# Shaping a minibinder against a Methanosarcina fatty-acid–CoA ligase

A lone arginine projects from a helix in a site that otherwise offers glutamates, small polar residues and many hydrophobic side chains. The target is long-chain-fatty-acid–CoA ligase from Methanosarcina horonobensis, possibly just one domain of it, and the binder is a 67-residue miniprotein.

Target sequence: METDAHITERARKTPQNIALEEGKNSISCSCLENGINAIASYLKDFKHCRFAILAESGIQYAKLLLAIYRSENISVPLPIEFPRFSLGQLSVKVLL

Starting binder: RHLRLGGVTDEEDRATRRFAEEFARRGLPFTPESLERLRREFRERYPNASDAALVLLEIDYARALAR

Structure prediction before any mutation:
């Protein structure tokens, strides 16, 4: 989990530095860490579950990806337009 | 709309995005094993890649697979 530890370290060392940018939007290192932890806390009762990621924003995509990783689950990246009815065929759980 | 990680150079940003897209075309599943191979091959090509570039690389790879 080398990548995950790096993000936590940056949030401690340079909390106000910008971690991610996308167009006019940005998120600081501390806000990214806090967002990841909030989602991971929501996922704390799941382990080794497959979670679909359907997010339009790249910043939100990154938060979901990293939170699923931190909570010991499995990411299933999908396009935002993926048919919701088709998700049952993939045996995945869904995050917003 | 291009996702960019703070602390990477413009060159690193373009390299990670291009490499992630090329790697995604291999059709490998999104697994720890594929991510380890992705990181290893990227570091072979860019031996001085920062840890920030590797974070962006994994995110760009996931997004490329979702296309």
């Amino acid at each position: 989990m080398e990548t995950d530890a790096h993000i936590t370290e940056r949030a401690r060392k340079t909390p106000q530095n910008i971690a991610l940018e996308e167009g006019k939007n940005s998120i600081s290192c501390s806000c990214l860490e806090n967002g990841i932890n909030a989602i991971a806390s929501y996922l704390k009762d799941f382990k080794h579950c497959r979670f679909a990621i359907l997010a339009e924003s790249g910043i939100q995509y990154a938060k979901l990806l990293l939170a699923i990783y931190r909570s010991e689950n499995i990411s299933v990246p999908l396009p935002i337009e993926f048919p919701r009815f088709s998700l049952g065929q993939l045996s995945v759980k869904v995050l917003l | 709309r291009h996702l960019r990680l703070g602390g990477v150079t413009d060159e690193e940003d373009r390299a990670t995005r291009r490499f992630a897209e090329e790697f995604a075309r291999r059709g490998l599943p999104f697994t720890p094993e594929s991510l380890e191979r992705l990181r290893r091959e990227f570091r072979e090509r860019y031996p001085n890649a920062s840890d920030a570039a590797l974070v962006l690389l994994e995110i760009d790879y996931a997004r490329a697979l979702a296309r």

All structures and binding outcomes here are computer predictions, based on a model's assessment of the interface, and none is measured. Each variant is made from the best design so far, called the reference, and every replacement is in the binder.

## 1. G6N

The starting design has no reliable bound position, so no contacts can be assigned to its loop residue Gly6. What does G6N do?

Prediction: The variant is predicted to bind far more tightly and becomes the reference. Asn6 rests against target Ile18 and Ala19, hydrogen-bonds to the Ile18 backbone, and uses its own backbone to bond with target Arg10 and the Ala19 main chain. Replacing flexible glycine probably steadies the loop for this pairing.

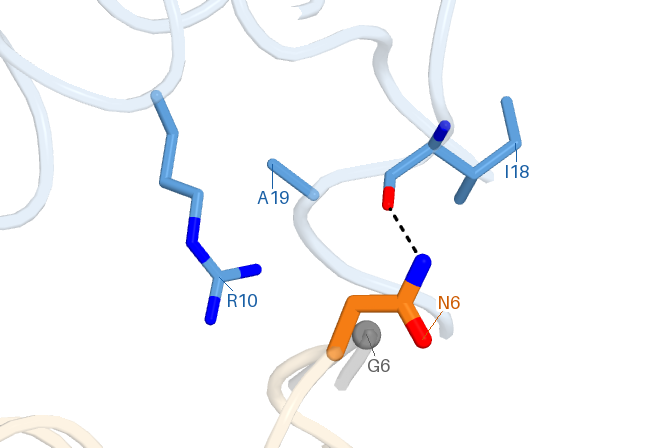
G6N beside target Arg10, Ile18 and Ala19, with the old residue in gray, the new one in orange and the target's residues in blue. In every panel, a dashed line is a polar contact in that particular model; the discussion ignores those that don't recur across predictions.

## 2. F30L, A62E and A66V

Binder Phe30, in a loop, touches target Leu65, Ser75 and Pro77. On helix 3, binder Ala62 meets target Leu65 and Pro77, and binder Ala66 meets target Pro77 and Leu78. How do F30L, A62E and A66V fare together?

Prediction: Predicted affinity decreases, and the reference stays. Leu30 keeps only target Pro77, although Glu62 hydrogen-bonds to target Tyr61, Tyr69 and Ser75, and Val66 adds target Pro79. Lost aromatic packing or a partly buried charge may outweigh these gains, but the effects cannot be separated.

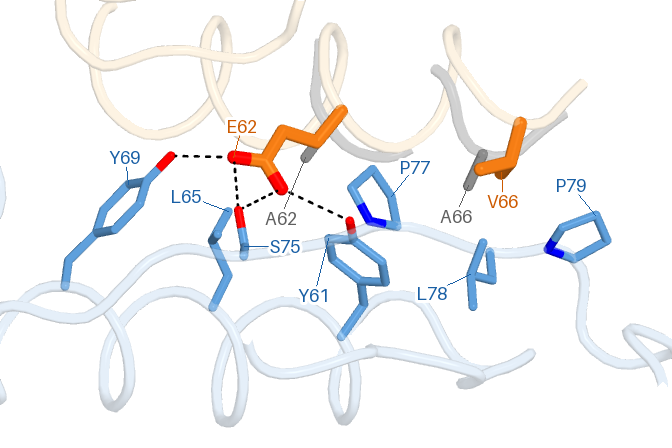
A62E and A66V with target Tyr61, Leu65, Tyr69, Ser75 and Pro77 to Pro79.

## 3. F30Y, I59V and A66K

Binder Phe30 and Ala66 share target Pro77, while Ile59 on binder helix 3 lies against target Ala62. What follows from F30Y, I59V and A66K?

Prediction: This combination ranks far worse and is dropped. The model no longer places the binder reliably. Adding a hydroxyl and a charge near a hydrophobic patch could be responsible, as could shortening residue 59.

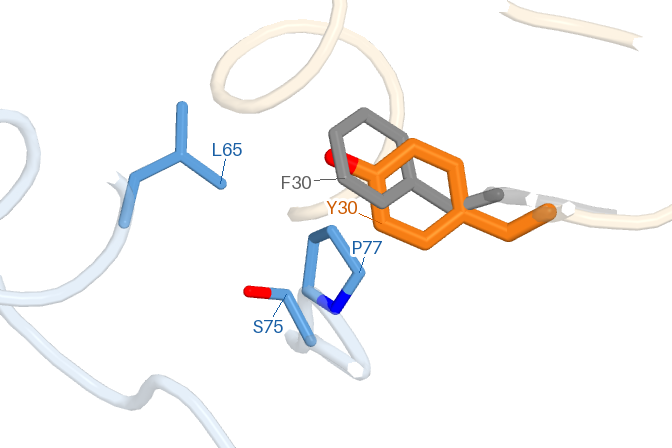
F30Y, overlaid on the reference's pose, near target Leu65, Ser75 and Pro77.

## 4. R4K

Binder loop residue Arg4 pairs its backbone with that of target Glu21. Does R4K matter?

Prediction: The replacement is predicted to be neutral and is not kept. Lys4 makes the same main-chain hydrogen bond, which needs no particular side-chain atom.

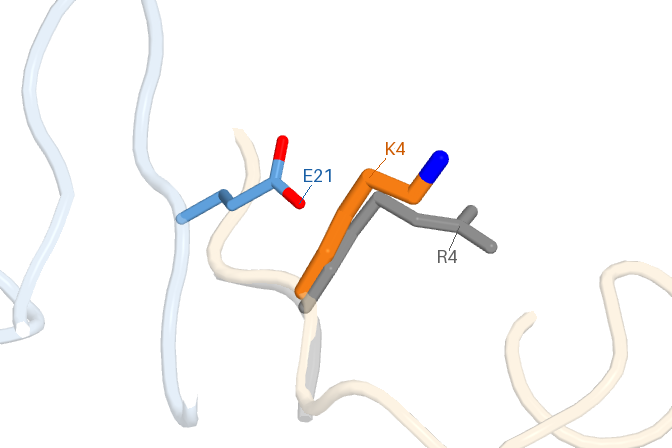
R4K beside target Glu21.

## 5. R1S, R4K and R67H

At the binder's ends, Arg1 grazes target Glu22 and Gly23, and Arg67 brushes target Pro79. What if R1S and R67H accompany R4K?

Prediction: The variant ranks about level with the reference, which stays. Ser1 touches target Glu22, Lys4 retains the backbone bond, and His67 finds no lasting partner. The terminal arginines seem to contribute little.

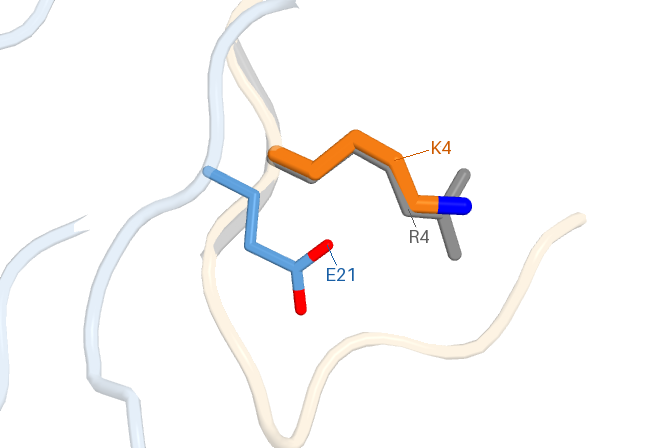
R4K, one of the three replacements, with target Glu21.

## 6. R1E

What happens when R1E reverses the charge of binder Arg1, at the fringe of target Glu22 and Gly23?

Prediction: Predicted affinity is essentially unchanged, so Arg1 remains. Glu1 skims the same residues, probably too loosely for its charge to count.

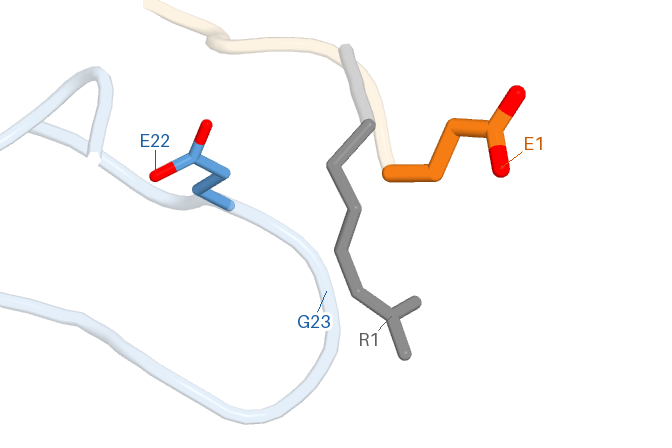
R1E near target Glu22 and Gly23.

## 7. L65F

Binder Leu65, near the end of helix 3, has no persistent contact with the target. How does L65F compare?

Prediction: Predicted affinity increases, and Phe65 enters the reference. Its ring reaches target Pro77, while binder Ala62 gains contact with target Tyr61 and binder Arg63 with target Gly58. Aromatic rings sit well against proline, which may help seat this end of the helix.

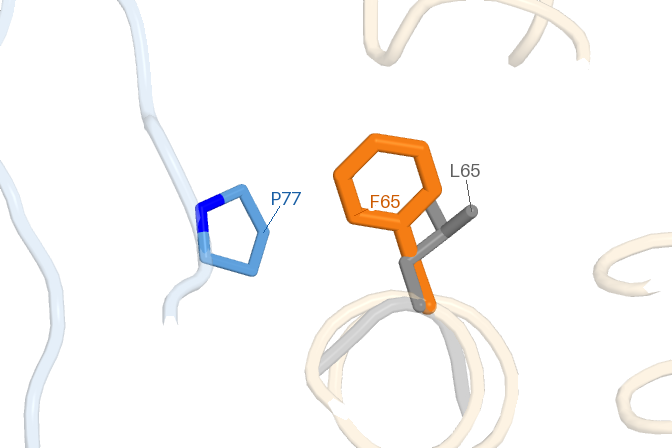
L65F beside target Pro77.

## 8. R63V

Arg63 on binder helix 3 forms a salt bridge with target Glu22 and leans on target Gly58 and Tyr61. What is the effect of R63V?

Prediction: The variant is predicted to bind far more weakly and is discarded. No dependable complex emerges. Short, branched valine probably cannot match arginine's reach, and it also lacks the charge and is less suited to a helix.

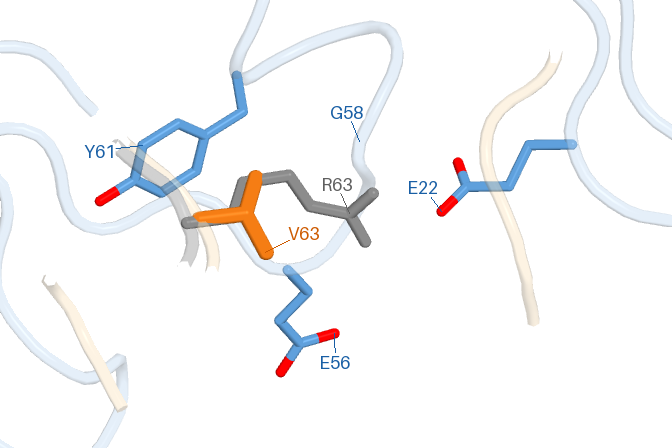
R63V with target Glu22, Glu56, Gly58 and Tyr61.

## 9. V55D

Val55 on binder helix 3 nestles against target Thr3, His6 and Ile7. What comes of introducing a charge with V55D?

Prediction: The replacement is predicted to be beneficial and is carried forward. Asp55 hydrogen-bonds to target Thr3 and His6 and forms a salt bridge with target Arg10. Binder Arg39 also gains a salt bridge, to target Glu2. A carboxylate appears to satisfy polar groups that valine could only cover.

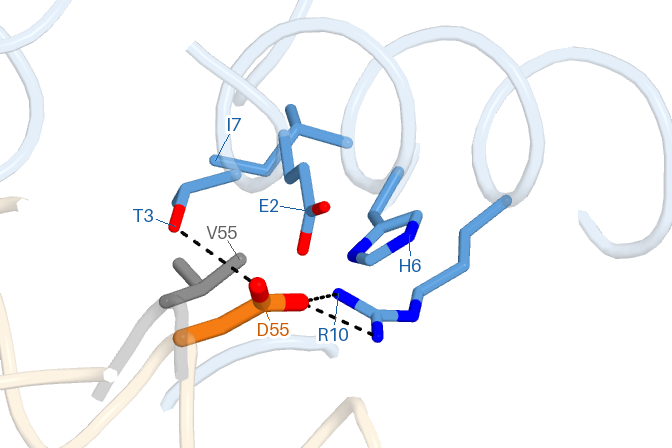
V55D among target Glu2, Thr3, His6, Ile7 and Arg10.

## 10. L5F

Binder loop residue Leu5 contacts target Leu20. What does enlarging it with L5F do?

Prediction: Predicted affinity decreases sharply, and the reference is unchanged. Phe5 touches target Ile7 as well as Leu20, so the contacts alone do not explain the drop.

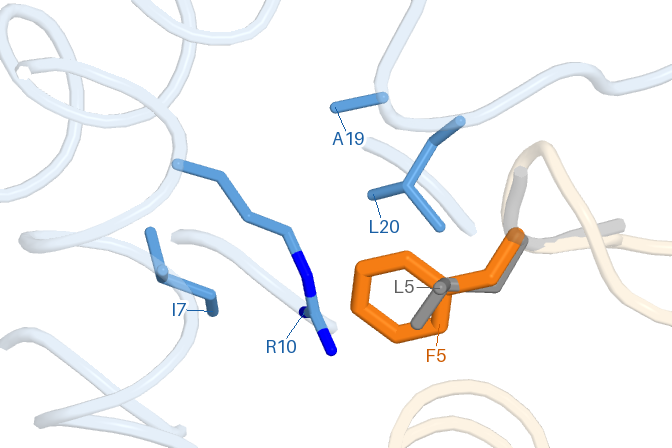
L5F near target Ile7, Arg10, Ala19 and Leu20.

## 11. L5F, D51Q and F65L

Binder Leu5 touches target Leu20, and on helix 3, Asp51 meets target His6 and Phe65 meets target Pro77. How do L5F, D51Q and F65L behave together?

Prediction: The variant ranks better, and all three replacements join the reference. Phe5 lies against target Thr3, Ile7 and Leu20, Gln51 hydrogen-bonds to target His6 and Arg10, and binder Leu65 now reaches target Pro77. Binder Phe30 and Leu35 pick up target Met1, while Asn6 loses its bond to the target Ile18 backbone.

Since L5F alone is strongly unfavorable, its effect seems to depend on its companions. Gln51 may shift the fit enough to accommodate the ring, but no variant isolates its role.

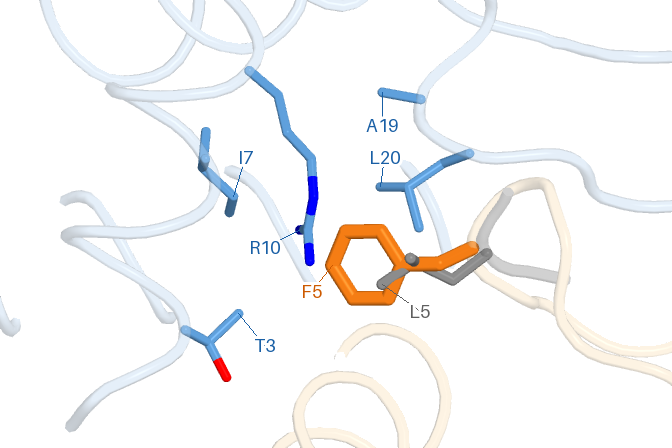
L5F in the triple variant, with target Thr3, Ile7, Arg10, Ala19 and Leu20.

## 12. R39Q, A52K and I59E

Arg39 on binder helix 2 pairs with target Glu2. On helix 3, Ala52 just reaches target Arg10, and Ile59 lightly contacts target Ala62 and Leu65. What do R39Q, A52K and I59E bring?

Prediction: The set is predicted to be strongly deleterious and is not kept. The binder's placement becomes uncertain. Plausible causes include removing the salt bridge, putting lysine near target Arg10, and pressing glutamate toward a hydrophobic surface.

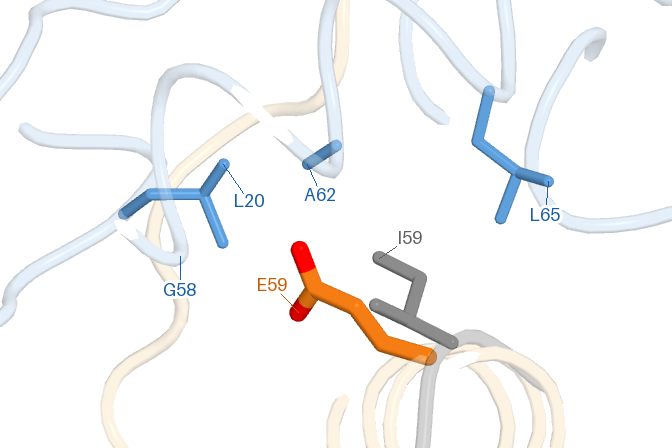
I59E, superimposed on the reference's pose, near target Leu20, Gly58, Ala62 and Leu65.

## 13. N6F

Binder Asn6 now touches target Ile18 and pairs with the backbone of target Ala19. How does the design respond to N6F?

Prediction: It ranks about the same, and Asn6 stays. Phe6 preserves both interactions. This suggests that the earlier gain owes more to replacing glycine than to asparagine's amide.

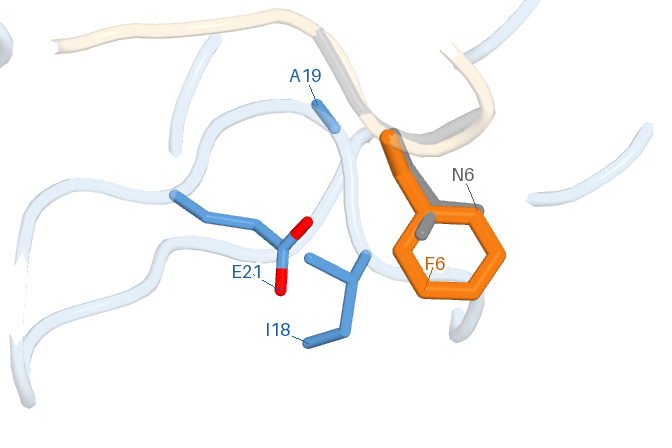
N6F beside target Ile18, Ala19 and Glu21.

## 14. L35F

Leu35 on binder helix 2 rests on target Met1. What does L35F change?

Prediction: The variant is predicted to bind more weakly, so leucine is retained. Phe35 still meets Met1, and binder Glu58 gains a bond to the target Glu2 backbone, but binder Phe30 loses target Met1 and Leu65. The larger ring may displace Phe30.

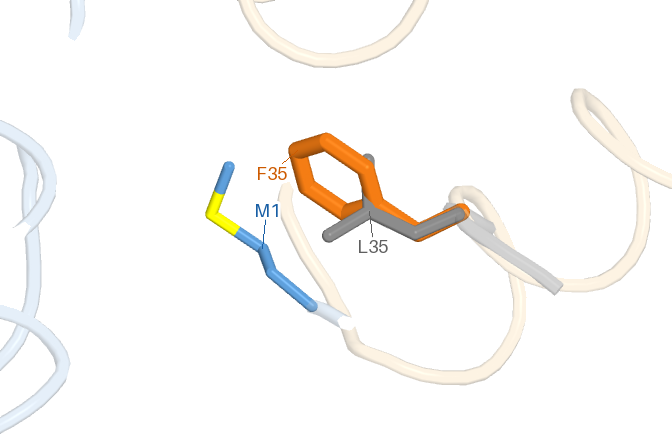
L35F next to target Met1.

## 15. E58Y

Glu58 on binder helix 3 touches target Met1 and hydrogen-bonds to both the backbone and side chain of target Thr3. Where does E58Y lead?

Prediction: Predicted affinity decreases greatly, and Glu58 is kept. The model finds no convincing bound arrangement. A carboxylate suits the exposed backbone amides at the start of a helix, a role that bulky, neutral tyrosine probably cannot fill.

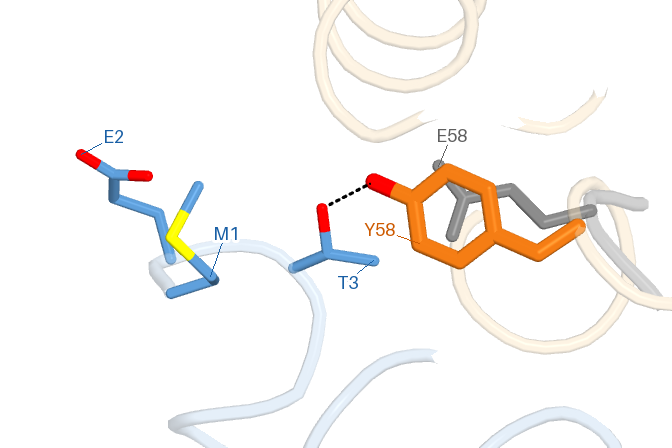
E58Y with target Met1, Glu2 and Thr3.

## 16. L65H

Binder Leu65 sits against target Pro77. What is the result of L65H?

Prediction: The variant ranks far worse and is set aside. His65 holds no stable target contact, and binder Phe30 and Leu35 lose target Met1, although binder Arg43 gains a salt bridge to target Glu2. Leucine and phenylalanine can both engage Pro77, so histidine's polarity is the likely problem.

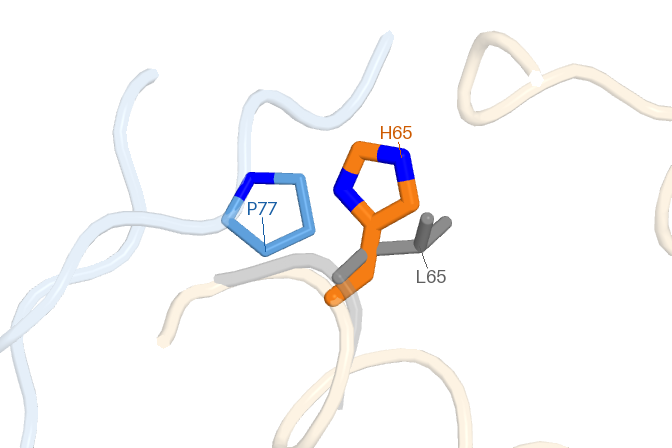
L65H near target Pro77.

## What does this target want from a binder?

The best design is variant 11, which ranks far better than the start and differs from it by L5F, G6N, D51Q and V55D.

Final binder: RHLRFNGVTDEEDRATRRFAEEFARRGLPFTPESLERLRREFRERYPNASQAALDLLEIDYARALAR

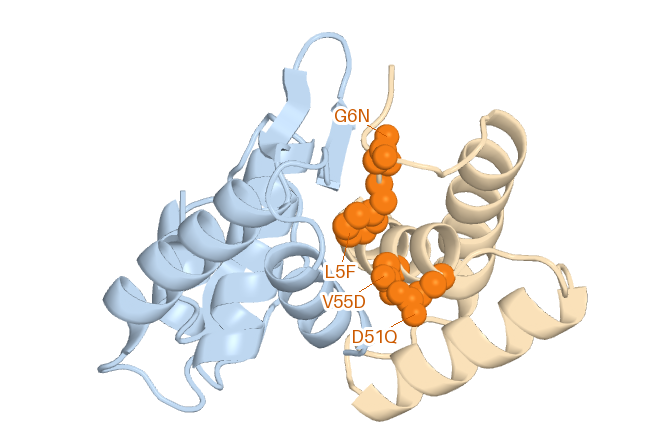
The final complex, with the target in pale blue, the binder in pale orange and side chains that differ from the start as orange spheres.

The predictions favor an N-terminal binder loop that pairs its backbone, at positions 4 and 6, with target Glu21 and Ala19. Arginine or lysine serves at 4, and asparagine or phenylalanine at 6, where glycine is disfavored. Hydrophobic residues at binder positions 3 and 5 cover target Leu20, though Phe5 is favored only alongside D51Q and F65L.

Around the target's first helix, they favor polar partners: binder Gln51 and Asp55 for target His6 and Arg10, binder Glu58 for target Thr3, and binder Arg39 for target Glu2. The target's Met1, Leu65, Pro77 and Leu78 call for nonpolar side chains, supplied by binder Phe30, Leu35, Ala62, Ala66 and leucine or phenylalanine at 65. The long binder Arg63 lies against target Tyr61.

The predictions argue against phenylalanine at binder position 35, tyrosine at 58, valine at 63 and histidine at 65. New charges facing hydrophobic patches also look unfavorable, though that evidence comes only from combined replacements. The binder's terminal residues appear to offer room to vary.